A tryptophan lies on one of our target's helices, offering its broad aromatic ring to an approaching binder. The target is a DUF2605 domain-containing protein from Synechococcales, and the binder is an antibody Fv, which we follow through a ranked series of variants. All the structures and binding effects we will see are computed predictions, not measurements.

Here is the target: MNQEADALLESLLDSLLNDFNHWFKRGQELLKACPDSVMPRVEREAMGVRIDEGLKAIIATRALVNATPAAMAISMEAMTPWHQLVIEVWGLAARVSEANAKNSL

And here is the starting design: VH: QVQLVQSGAEVKKPGSSVKVSCKASGGSFKLYAIHWVRQAPGQGLEWMGIILPLWTTTYYNQRFKGRVTITADESTSTAYMELSSLRSEDTAVYYCARSFLSLPRSTYLDVWGQGTLVTVSS VL: DIVMTQTPLSLSVTPGQPASISCRSSQSLVDSEGDNLLHWYLQKPGQSPQLLIYEASNRFSGVPDRFSGSGSGTDFTLKISRVEAEDVGVYYCMQSYAYPLTFGQGTKLEIK

In silico complex, binder last:
């Protein structure tokens, strides 16, 4: 449609994919360092699977939009579950940080 | 030419609520995020939270724990911030500001509303 | 929360002279792509804040070239090569590395 709108979508999508990749990998690190008192092993494993699937989905999305640029807008709309997962990662980070501060005293 | 136009000043009693509106003009509302930032008289800027209309998701500064609610109406390109259980220290100018739809890593506030003064007096 | 510390908090400058404002963060603001997630705003008297510099060193559209930003990691500087009367106001740095987004305390620039 608009060359200006397409350029905005492309820049925005690339930035978003980089951001989700960053936070999902941070989530993997947090889960490795997470004590049972913060999150039981079963929950950690379940969250880890969701993060791994998110990382795979990022790769698939890059391949899709490289092959089919018209899919950019719909790919961005499909990111709602990814954002919800990142919110969970931020929550976990706060809980792990709080637990570590308590153990240091 | 994007503009953010906010609702007018309000005077409130402690314990009540206030709802400030922020209407966006120009551009694609879904491709942006709306942030709320407040400034008490003679003080600095304090970030309150964000709404991402495309994903219908919000994130709040824990400092306001449970008192702030941010919403958006895509059909009118309008965002709202409601602050409940008002105290005198909530007296401030409340700004809305825009960034691209992003996570924190890619966020800068490129357009700001004119501000809405909320005065809370006992 | 990431704490942002500005120095000085107040600055009086003779017109035509340079000004320099420092911002320090409690942790590195560099992401894995090497971008510094630090931004500068100016709030002129009676106005809303306006974006000056994004990602440490990029001037926003319409910002005069006498404004420049530099720094990396935890230490950042905003420079004004020749202060003009319209530069009066309060300058804020802001980090966007993590929520909550946080601002420095502000630096008030006045003309001497």
């Amino acid at each position: 449609m608009n060359q200006e709108a397409d350029a905005l979508l492309e820049s925005l999508l690339d930035s978003l994919l980089n951001d989700f990749n960053h936070w999902f990998k941070r989530g993997q690190e947090l889960l490795k360092a997470c004590p049972d008192s913060v999150m039981p092993r079963v929950e950690r494993e379940a969250m880890g699977v969701r993060i791994d699937e998110g990382l795979k989905a990022i790769i698939a999305t890059r391949a899709l939009v490289n092959a089919t640029p018209a899919a950019m807008a719909i790919s961005m709309e499909a990111m709602t579950p990814w954002h919800q997962l990142v919110i969970e990662v931020w929550g976990l980070a706060a809980r792990v940080s709080e637990a570590n501060a308590k153990n240091s005293l | 030419q994007v503009q953010l136009v906010q609702s007018g000043a309000e005077v409130k009693k402690p314990g009540s609520s206030v709802k400030v509106s922020c209407k966006a003009s120009g551009g694609s509302f879904k491709l942006y995020a709306i942030h709320w930032v407040r400034q008490a008289p003679g003080q600095g800027l304090e970030w309150m939270g964000i709404i991402l209309p495309l994903w219908t998701t919000t994130y709040y500064n824990q400092r306001f724990k449970g008192r702030v609610t941010i919403t958006a109406d895509e059909s009118t390109s309008t965002a709202y911030m409601e602050l409940s259980s008002l105290r005198s220290e909530d007296t401030a100018v409340y700004y809305c500001a825009r960034s691209f739809l992003s996570l924190p890593r890619s966020t800068y506030l490129d357009v700001w509303g004119q501000g809405t003064l909320v005065t809370v007096s006992s | 929360d990431i704490v942002m510390t500005q120095t000085p908090l107040s600055l009086s400058v003779t017109p035509g002279q340079p000004a320099s404002i420092s911002c320090r963060s409690s942790q590195s603001l560099v992401d894995s792509e090497g971008d510094n997630l630090l931004h500068w705003y100016l709030q002129k008297p009676g106005q809303s804040p306006q974006l000056l510099i994004y990602e440490a060193s990029n001037r926003f559209s319409g910002v005069p070239d006498r404004f420049s930003g530099s720094g990396s990691g935890t230490d950042f500087t905003l420079k004004i090569s020749r202060v003009e009367a319209e530069d009066v106001g309060v300058y804020y740095c802001m980090q966007s590395y993590a929520y909550p987004l946080t601002f420095g305390q502000g630096t008030k620039l006045e003309i001497k």

Numbering is sequential along each chain, with no antibody scheme. Binder residues carry the label VH or VL, and unlabelled residues belong to the target.

Our tryptophan is Trp90, and at the start VH Tyr59, VH Pro104 and VL Tyr99 all touch it. CDR-H2 covers the helical surface from Met76 to Trp90, with VH Trp55 reaching across to Leu16 and Phe20. CDR-H3 runs along Leu12 and Leu16 to a more polar patch at Asp19 and His22. Each step makes one or two substitutions in the best design so far.

## Step 1: VH P104I

We begin in CDR-H3 with VH P104I, and predicted binding is reduced. The proline rests against Trp90, whereas the isoleucine cannot be placed reliably. Proline restrains a backbone, so the loop may be less settled in this setting. We keep the starting design.

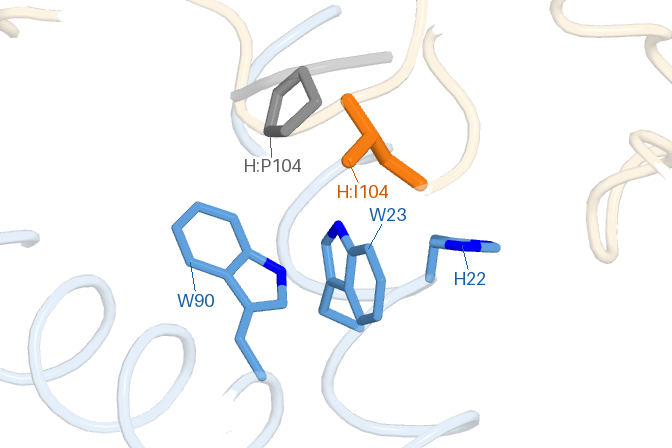
VH P104I, with the old side chain in gray, the new one in orange, and target His22, Trp23 and Trp90 in blue. The close-ups each come from a single predicted structure, whose polar contacts are dashed; the text follows the consensus of the predictions, so the two can differ.

## Step 2: VH L52F and P104I

Now we pair VH L52F with VH P104I, for a large predicted gain. Where VH Leu52 touches only His83, phenylalanine reaches Trp90 too, and its flat ring plausibly suits these aromatic neighbours. VH Ile104 lies against Asp19 and His22, away from the proline's partner Trp90. The VH Leu103 backbone gains a hydrogen bond to Asp19, while VH Leu31 lets go of Leu9 and Leu12. Since isoleucine alone is a loss, the phenylalanine appears to be needed, by itself or in cooperation. Both are carried forward.

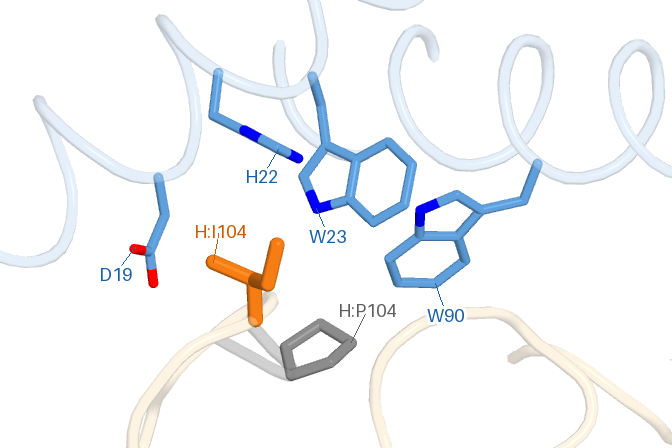
VH P104I with target Asp19, His22, Trp23 and Trp90.

## Step 3: VH Y59A and VL Y97R

VH Y59A with VL Y97R gives a far poorer predicted binder. VH Tyr59 leans on Trp90 and VL Tyr97 grazes Trp23 and Arg26, but neither replacement holds a lasting contact. Alanine may leave a gap, and arginine may be repelled by Arg26. We cannot separate the two effects, and we keep neither substitution.

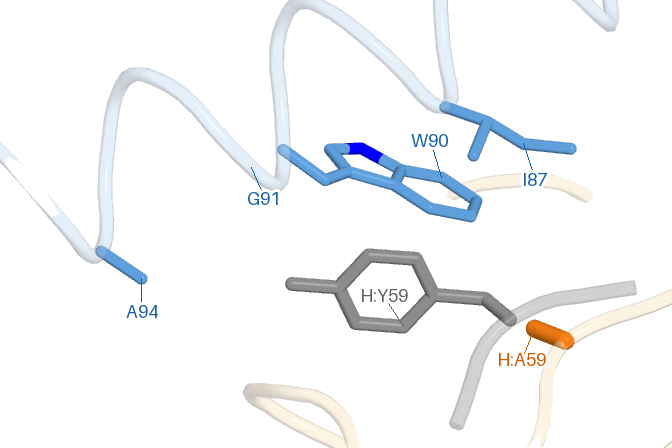
VH Y59A with target Ile87, Trp90, Gly91 and Ala94.

## Step 4: VH T58I

With VH T58I, the modelled interface improves. Threonine and isoleucine both only brush Ile87, so the local contacts do not explain it. A hydrogen bond appears elsewhere, from VL Ser32 to His22, which may reflect a small shift in how the antibody sits. The isoleucine joins the best design so far.

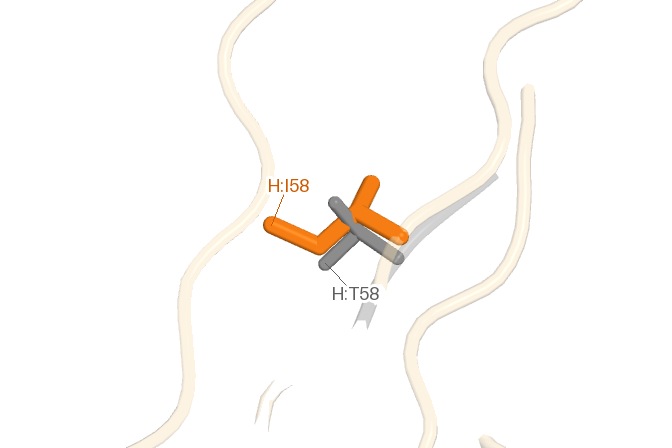
VH T58I, with no target residue near enough to be drawn.

## Step 5: VH F52H and I58R

Next, VH F52H with VH I58R scores far below the best design so far. Histidine keeps the phenylalanine's contact with His83 but misses Trp90, while arginine, like isoleucine, merely skims Ile87. A smaller, more polar ring may fill position 52 less well, although the new charge could also contribute. We drop the pair.

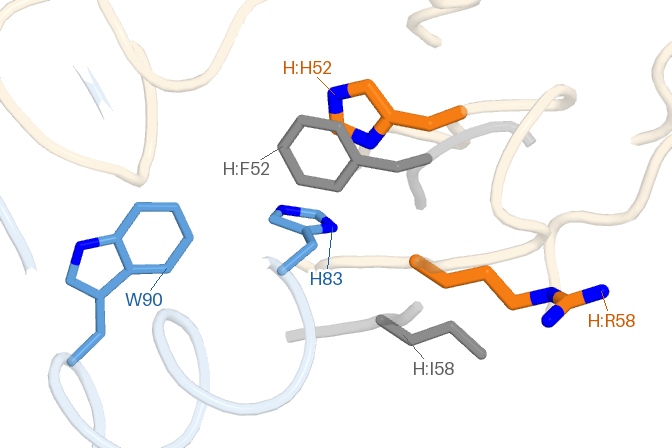
VH F52H and I58R with target His83 and Trp90.

## Step 6: VH T57S

VH T57S removes a single methyl group, and the predicted loss is large. Serine preserves the hydrogen bond to His83 but gives up threonine's close fit against that residue, and the bond from VL Ser32 to His22 also goes. The hydroxyl alone seems insufficient here, so threonine stays.

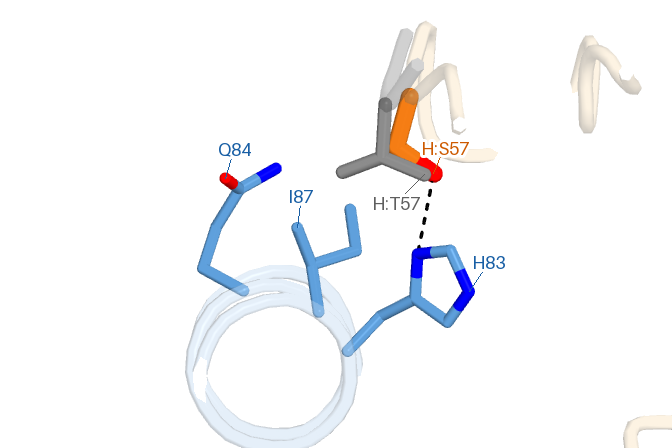
VH T57S with target His83, Gln84 and Ile87.

## Step 7: VH W55F and T57S

When VH W55F accompanies VH T57S, the modelled interface deteriorates sharply. VH Trp55 nestles among Leu16, Phe20, Met79, Thr80 and His83, and donates a hydrogen bond to the Met76 backbone. Phenylalanine loses that bond along with Leu16 and Phe20, though its backbone finds Gln84. Serine again loses its fit against His83, and because it is costly alone, we cannot tell what the smaller ring adds. Neither is kept.

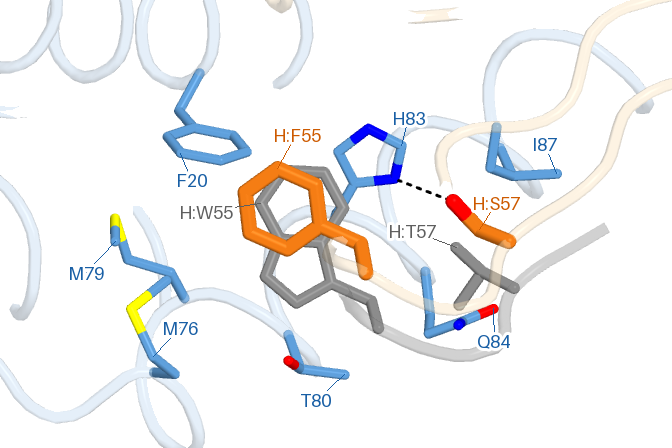
VH W55F and T57S with target Phe20, Met76, Met79, Thr80, His83, Gln84 and Ile87.

## Step 8: VL Y99W

Over in CDR-L3, VL Y99W leaves predicted binding essentially unchanged. Either ring sits against Trp90, while contacts elsewhere with His22, Trp23 and Arg26 slip away. The extra aromatic surface brings no evident net benefit, and we stay with tyrosine.

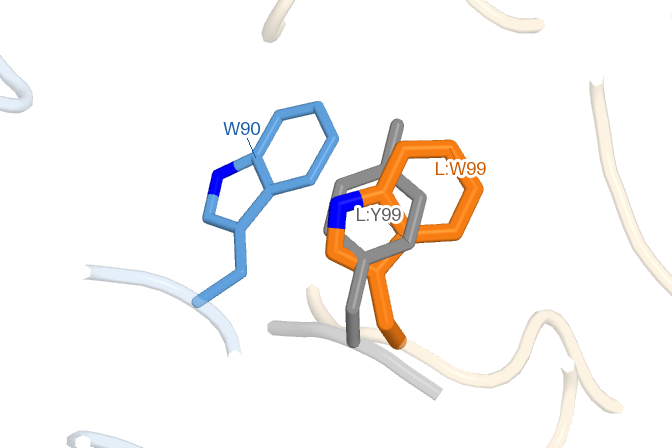
VL Y99W with target Trp90.

## Step 9: VH K30N and L54Y

Combining VH K30N and VH L54Y makes a poorer predicted binder. The lysine forms a salt bridge with Glu77, whereas the shorter, neutral asparagine finds no regular partner. Tyrosine touches Met76 as leucine does, but neighbouring VH Trp55 trades Phe20 for closer contact with Met76. Either the missing charge or the added bulk could be responsible, and we set both aside.

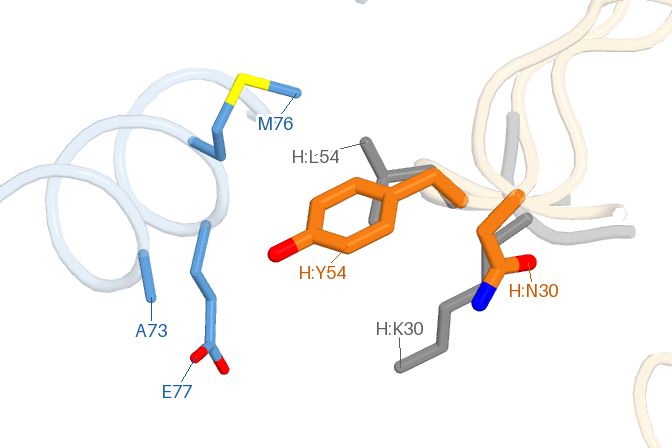
VH L54Y and K30N with target Ala73, Met76 and Glu77.

## Step 10: VH L54V and W55Y

VH L54V plus VH W55Y greatly reduces predicted binding. Valine retains Met76 and also touches Glu77. Tyrosine holds Met79, Thr80 and His83 but, like phenylalanine earlier, loses Leu16, Phe20 and the bond to the Met76 backbone. That casts suspicion on removing the tryptophan, without isolating it. We take neither forward.

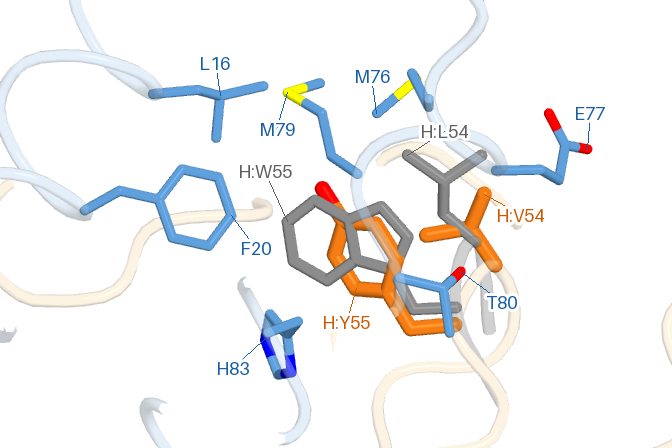
VH W55Y and L54V with target Leu16, Phe20, Met76, Glu77, Met79, Thr80 and His83.

## Step 11: VH F52N

A large predicted loss follows from VH F52N. The phenylalanine lies against His83 and Trp90, but the asparagine's placement is too uncertain to describe. Presumably a small polar amide is a poor stand-in for a broad hydrophobic ring. Phenylalanine remains.

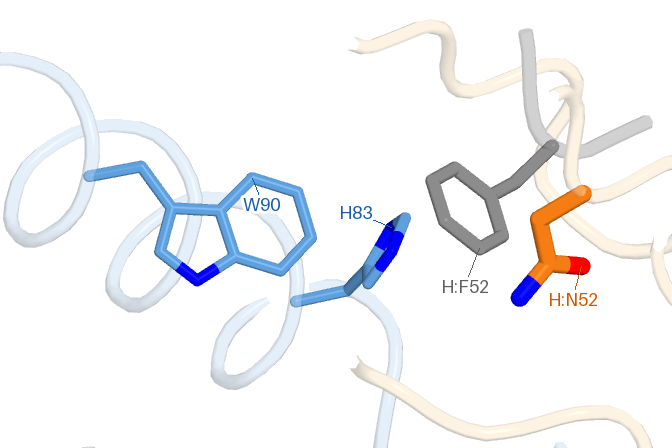
VH F52N with target His83 and Trp90.

## Step 12: VH Y59W

Here we enlarge a ring with VH Y59W, and the variant scores below the best design so far. Tyrosine fits against Ile87, Trp90 and Gly91. Tryptophan misses Gly91, and VH Phe52 comes away from Trp90. Glycine leaves a shallow hollow on a helix, which tyrosine's shape may match better, so we keep it.

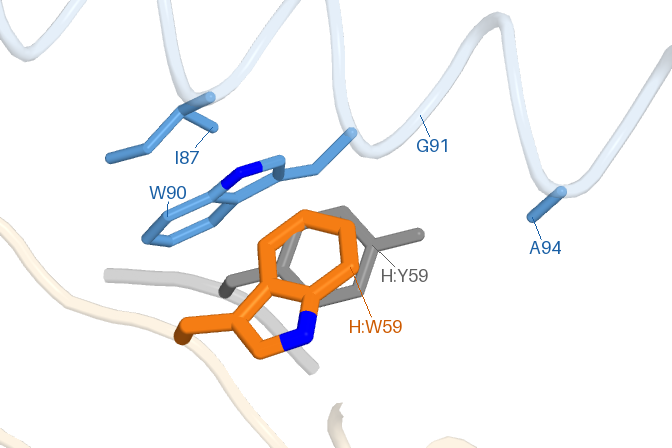
VH Y59W with target Ile87, Trp90, Gly91 and Ala94.

## Step 13: VH F52L

VH F52L restores the starting residue and yields a much poorer predicted binder. In place of a ring against His83 and Trp90, we have a leucine with no well-defined position. This isolates the phenylalanine from step 2 and suggests that being hydrophobic is not enough here. The ring stays.

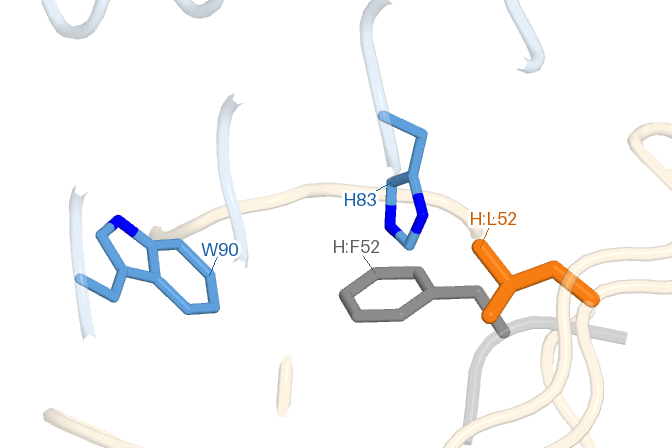
VH F52L with target His83 and Trp90.

## Step 14: VH L103R

VH L103R puts a charge into CDR-H3, and predicted binding is improved. The leucine touches Asp19, Phe20, Trp23, His83, Val86 and Trp90, with backbone hydrogen bonds to Asp19 and Trp23. The arginine hardly reaches Asp19, so its own contacts do not account for the gain.

Look at its neighbours, though. The backbones of VH Ser102 and VH Ile104 gain hydrogen bonds to Ser15 and Asp19 respectively. The loop may be settling differently, perhaps helped by a positive charge near an acidic residue. We carry the arginine forward.

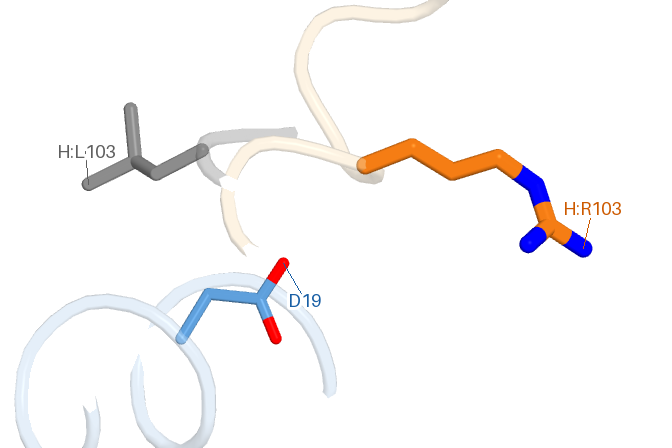
VH L103R with target Asp19, the old binder laid onto the new pose.

## Step 15: VH F52Y

Adding a hydroxyl through VH F52Y scores about level with the best design so far. Tyrosine keeps His83 but loses Trp90, while VH Ile104 picks up contacts with Asp19 and His83. Across the variants at position 52, a six-membered aromatic ring seems to matter more than the Trp90 contact itself. We continue with phenylalanine.

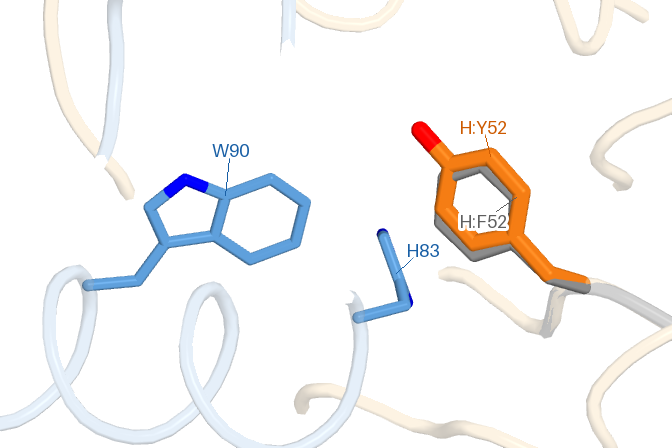
VH F52Y with target His83 and Trp90.

## Step 16: VH L54A and VL Y97Q

With VH L54A and VL Y97Q, the modelled interface deteriorates. Leucine covers Met76 and Glu77, whereas alanine only grazes Met76, and the salt bridge from VH Lys30 to Glu77 disappears. Glutamine preserves the backbone hydrogen bond to Arg26 but lacks the tyrosine ring that lies against it. Both substitutions shed contact surface, so either could contribute, and neither is retained.

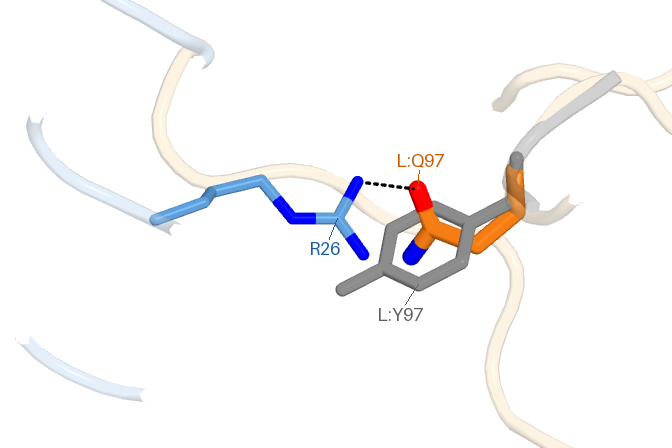
VL Y97Q with target Arg26.

## Step 17: VH Y59R

VH Y59R brings a large predicted loss. Of the tyrosine's partners, arginine keeps Ile87 and loses Trp90 and Gly91, and CDR-H3 gives up backbone hydrogen bonds to Asp19 and Trp23. A flexible, charged side chain appears ill suited to this largely nonpolar patch. We hold on to tyrosine.

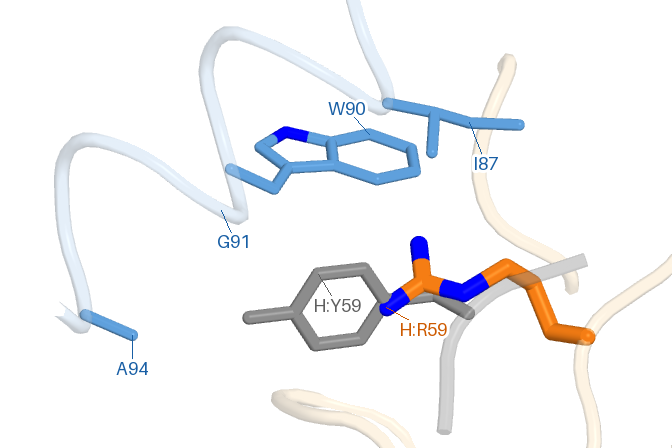
VH Y59R with target Ile87, Trp90, Gly91 and Ala94.

## Step 18: VH R105N

Predicted binding is reduced by VH R105N. Arginine lies along Asp19 and His22, engaging Asp19 through both a salt bridge and a backbone hydrogen bond. Asparagine touches His22 and Trp23 but leaves Asp19 altogether, which is the likely cost. We keep the arginine.

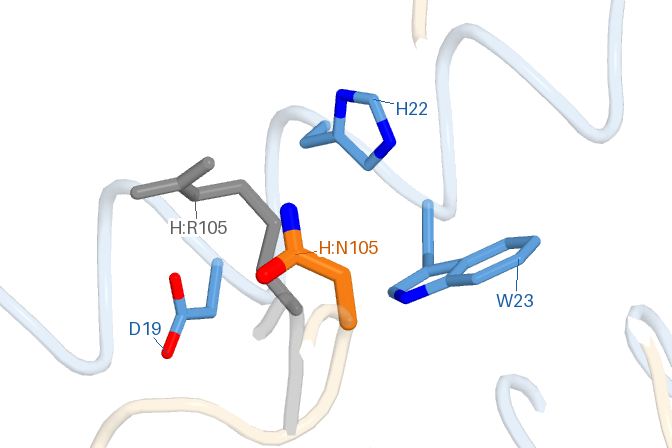
VH R105N with target Asp19, His22 and Trp23.

## What this target wants

The best design overall comes from step 14 and carries VH L52F, T58I, L103R and P104I, with VL unchanged. It is a far better predicted binder than the start, and its interface is modelled with confidence.

Here is its sequence: VH: QVQLVQSGAEVKKPGSSVKVSCKASGGSFKLYAIHWVRQAPGQGLEWMGIIFPLWTTIYYNQRFKGRVTITADESTSTAYMELSSLRSEDTAVYYCARSFLSRIRSTYLDVWGQGTLVTVSS VL: DIVMTQTPLSLSVTPGQPASISCRSSQSLVDSEGDNLLHWYLQKPGQSPQLLIYEASNRFSGVPDRFSGSGSGTDFTLKISRVEAEDVGVYYCMQSYAYPLTFGQGTKLEIK

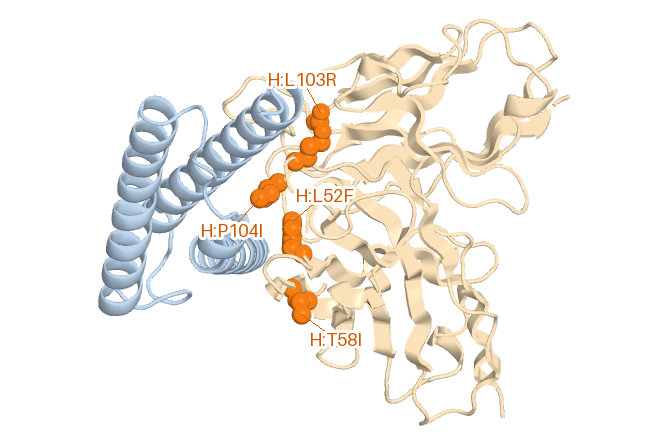
The whole final complex, with the target in pale blue, the binder in pale orange and the side chains that differ from the start as orange spheres.

The predictions favor a closely fitted CDR-H2 against His83, Ile87 and Trp90. Single substitutions make the clearest case: phenylalanine or tyrosine at VH 52, threonine with both its hydroxyl and its methyl at VH 57, and tyrosine at VH 59. Isoleucine is preferred to threonine at VH 58, apparently indirectly, and VL 99 accepts either tyrosine or tryptophan beside Trp90.

Paired substitutions give more tentative support to tryptophan at VH 55, spanning from Leu16 and Phe20 to His83. The same caution applies to leucine at VH 54 over Met76, lysine at VH 30 opposite Glu77, and tyrosine at VL 97 against Arg26.

Around Ser15, Asp19 and Trp23, the predictions favor a CDR-H3 that offers backbone hydrogen bonds, with arginine at VH 105 for the salt bridge to Asp19. They prefer arginine to leucine at VH 103 despite its scant contact, and they support isoleucine at VH 104 only alongside a suitable ring at VH 52.

They argue against leucine or small polar residues at VH 52, serine at VH 57, a bulkier or charged residue at VH 59, and giving up the positive charge at VH 105.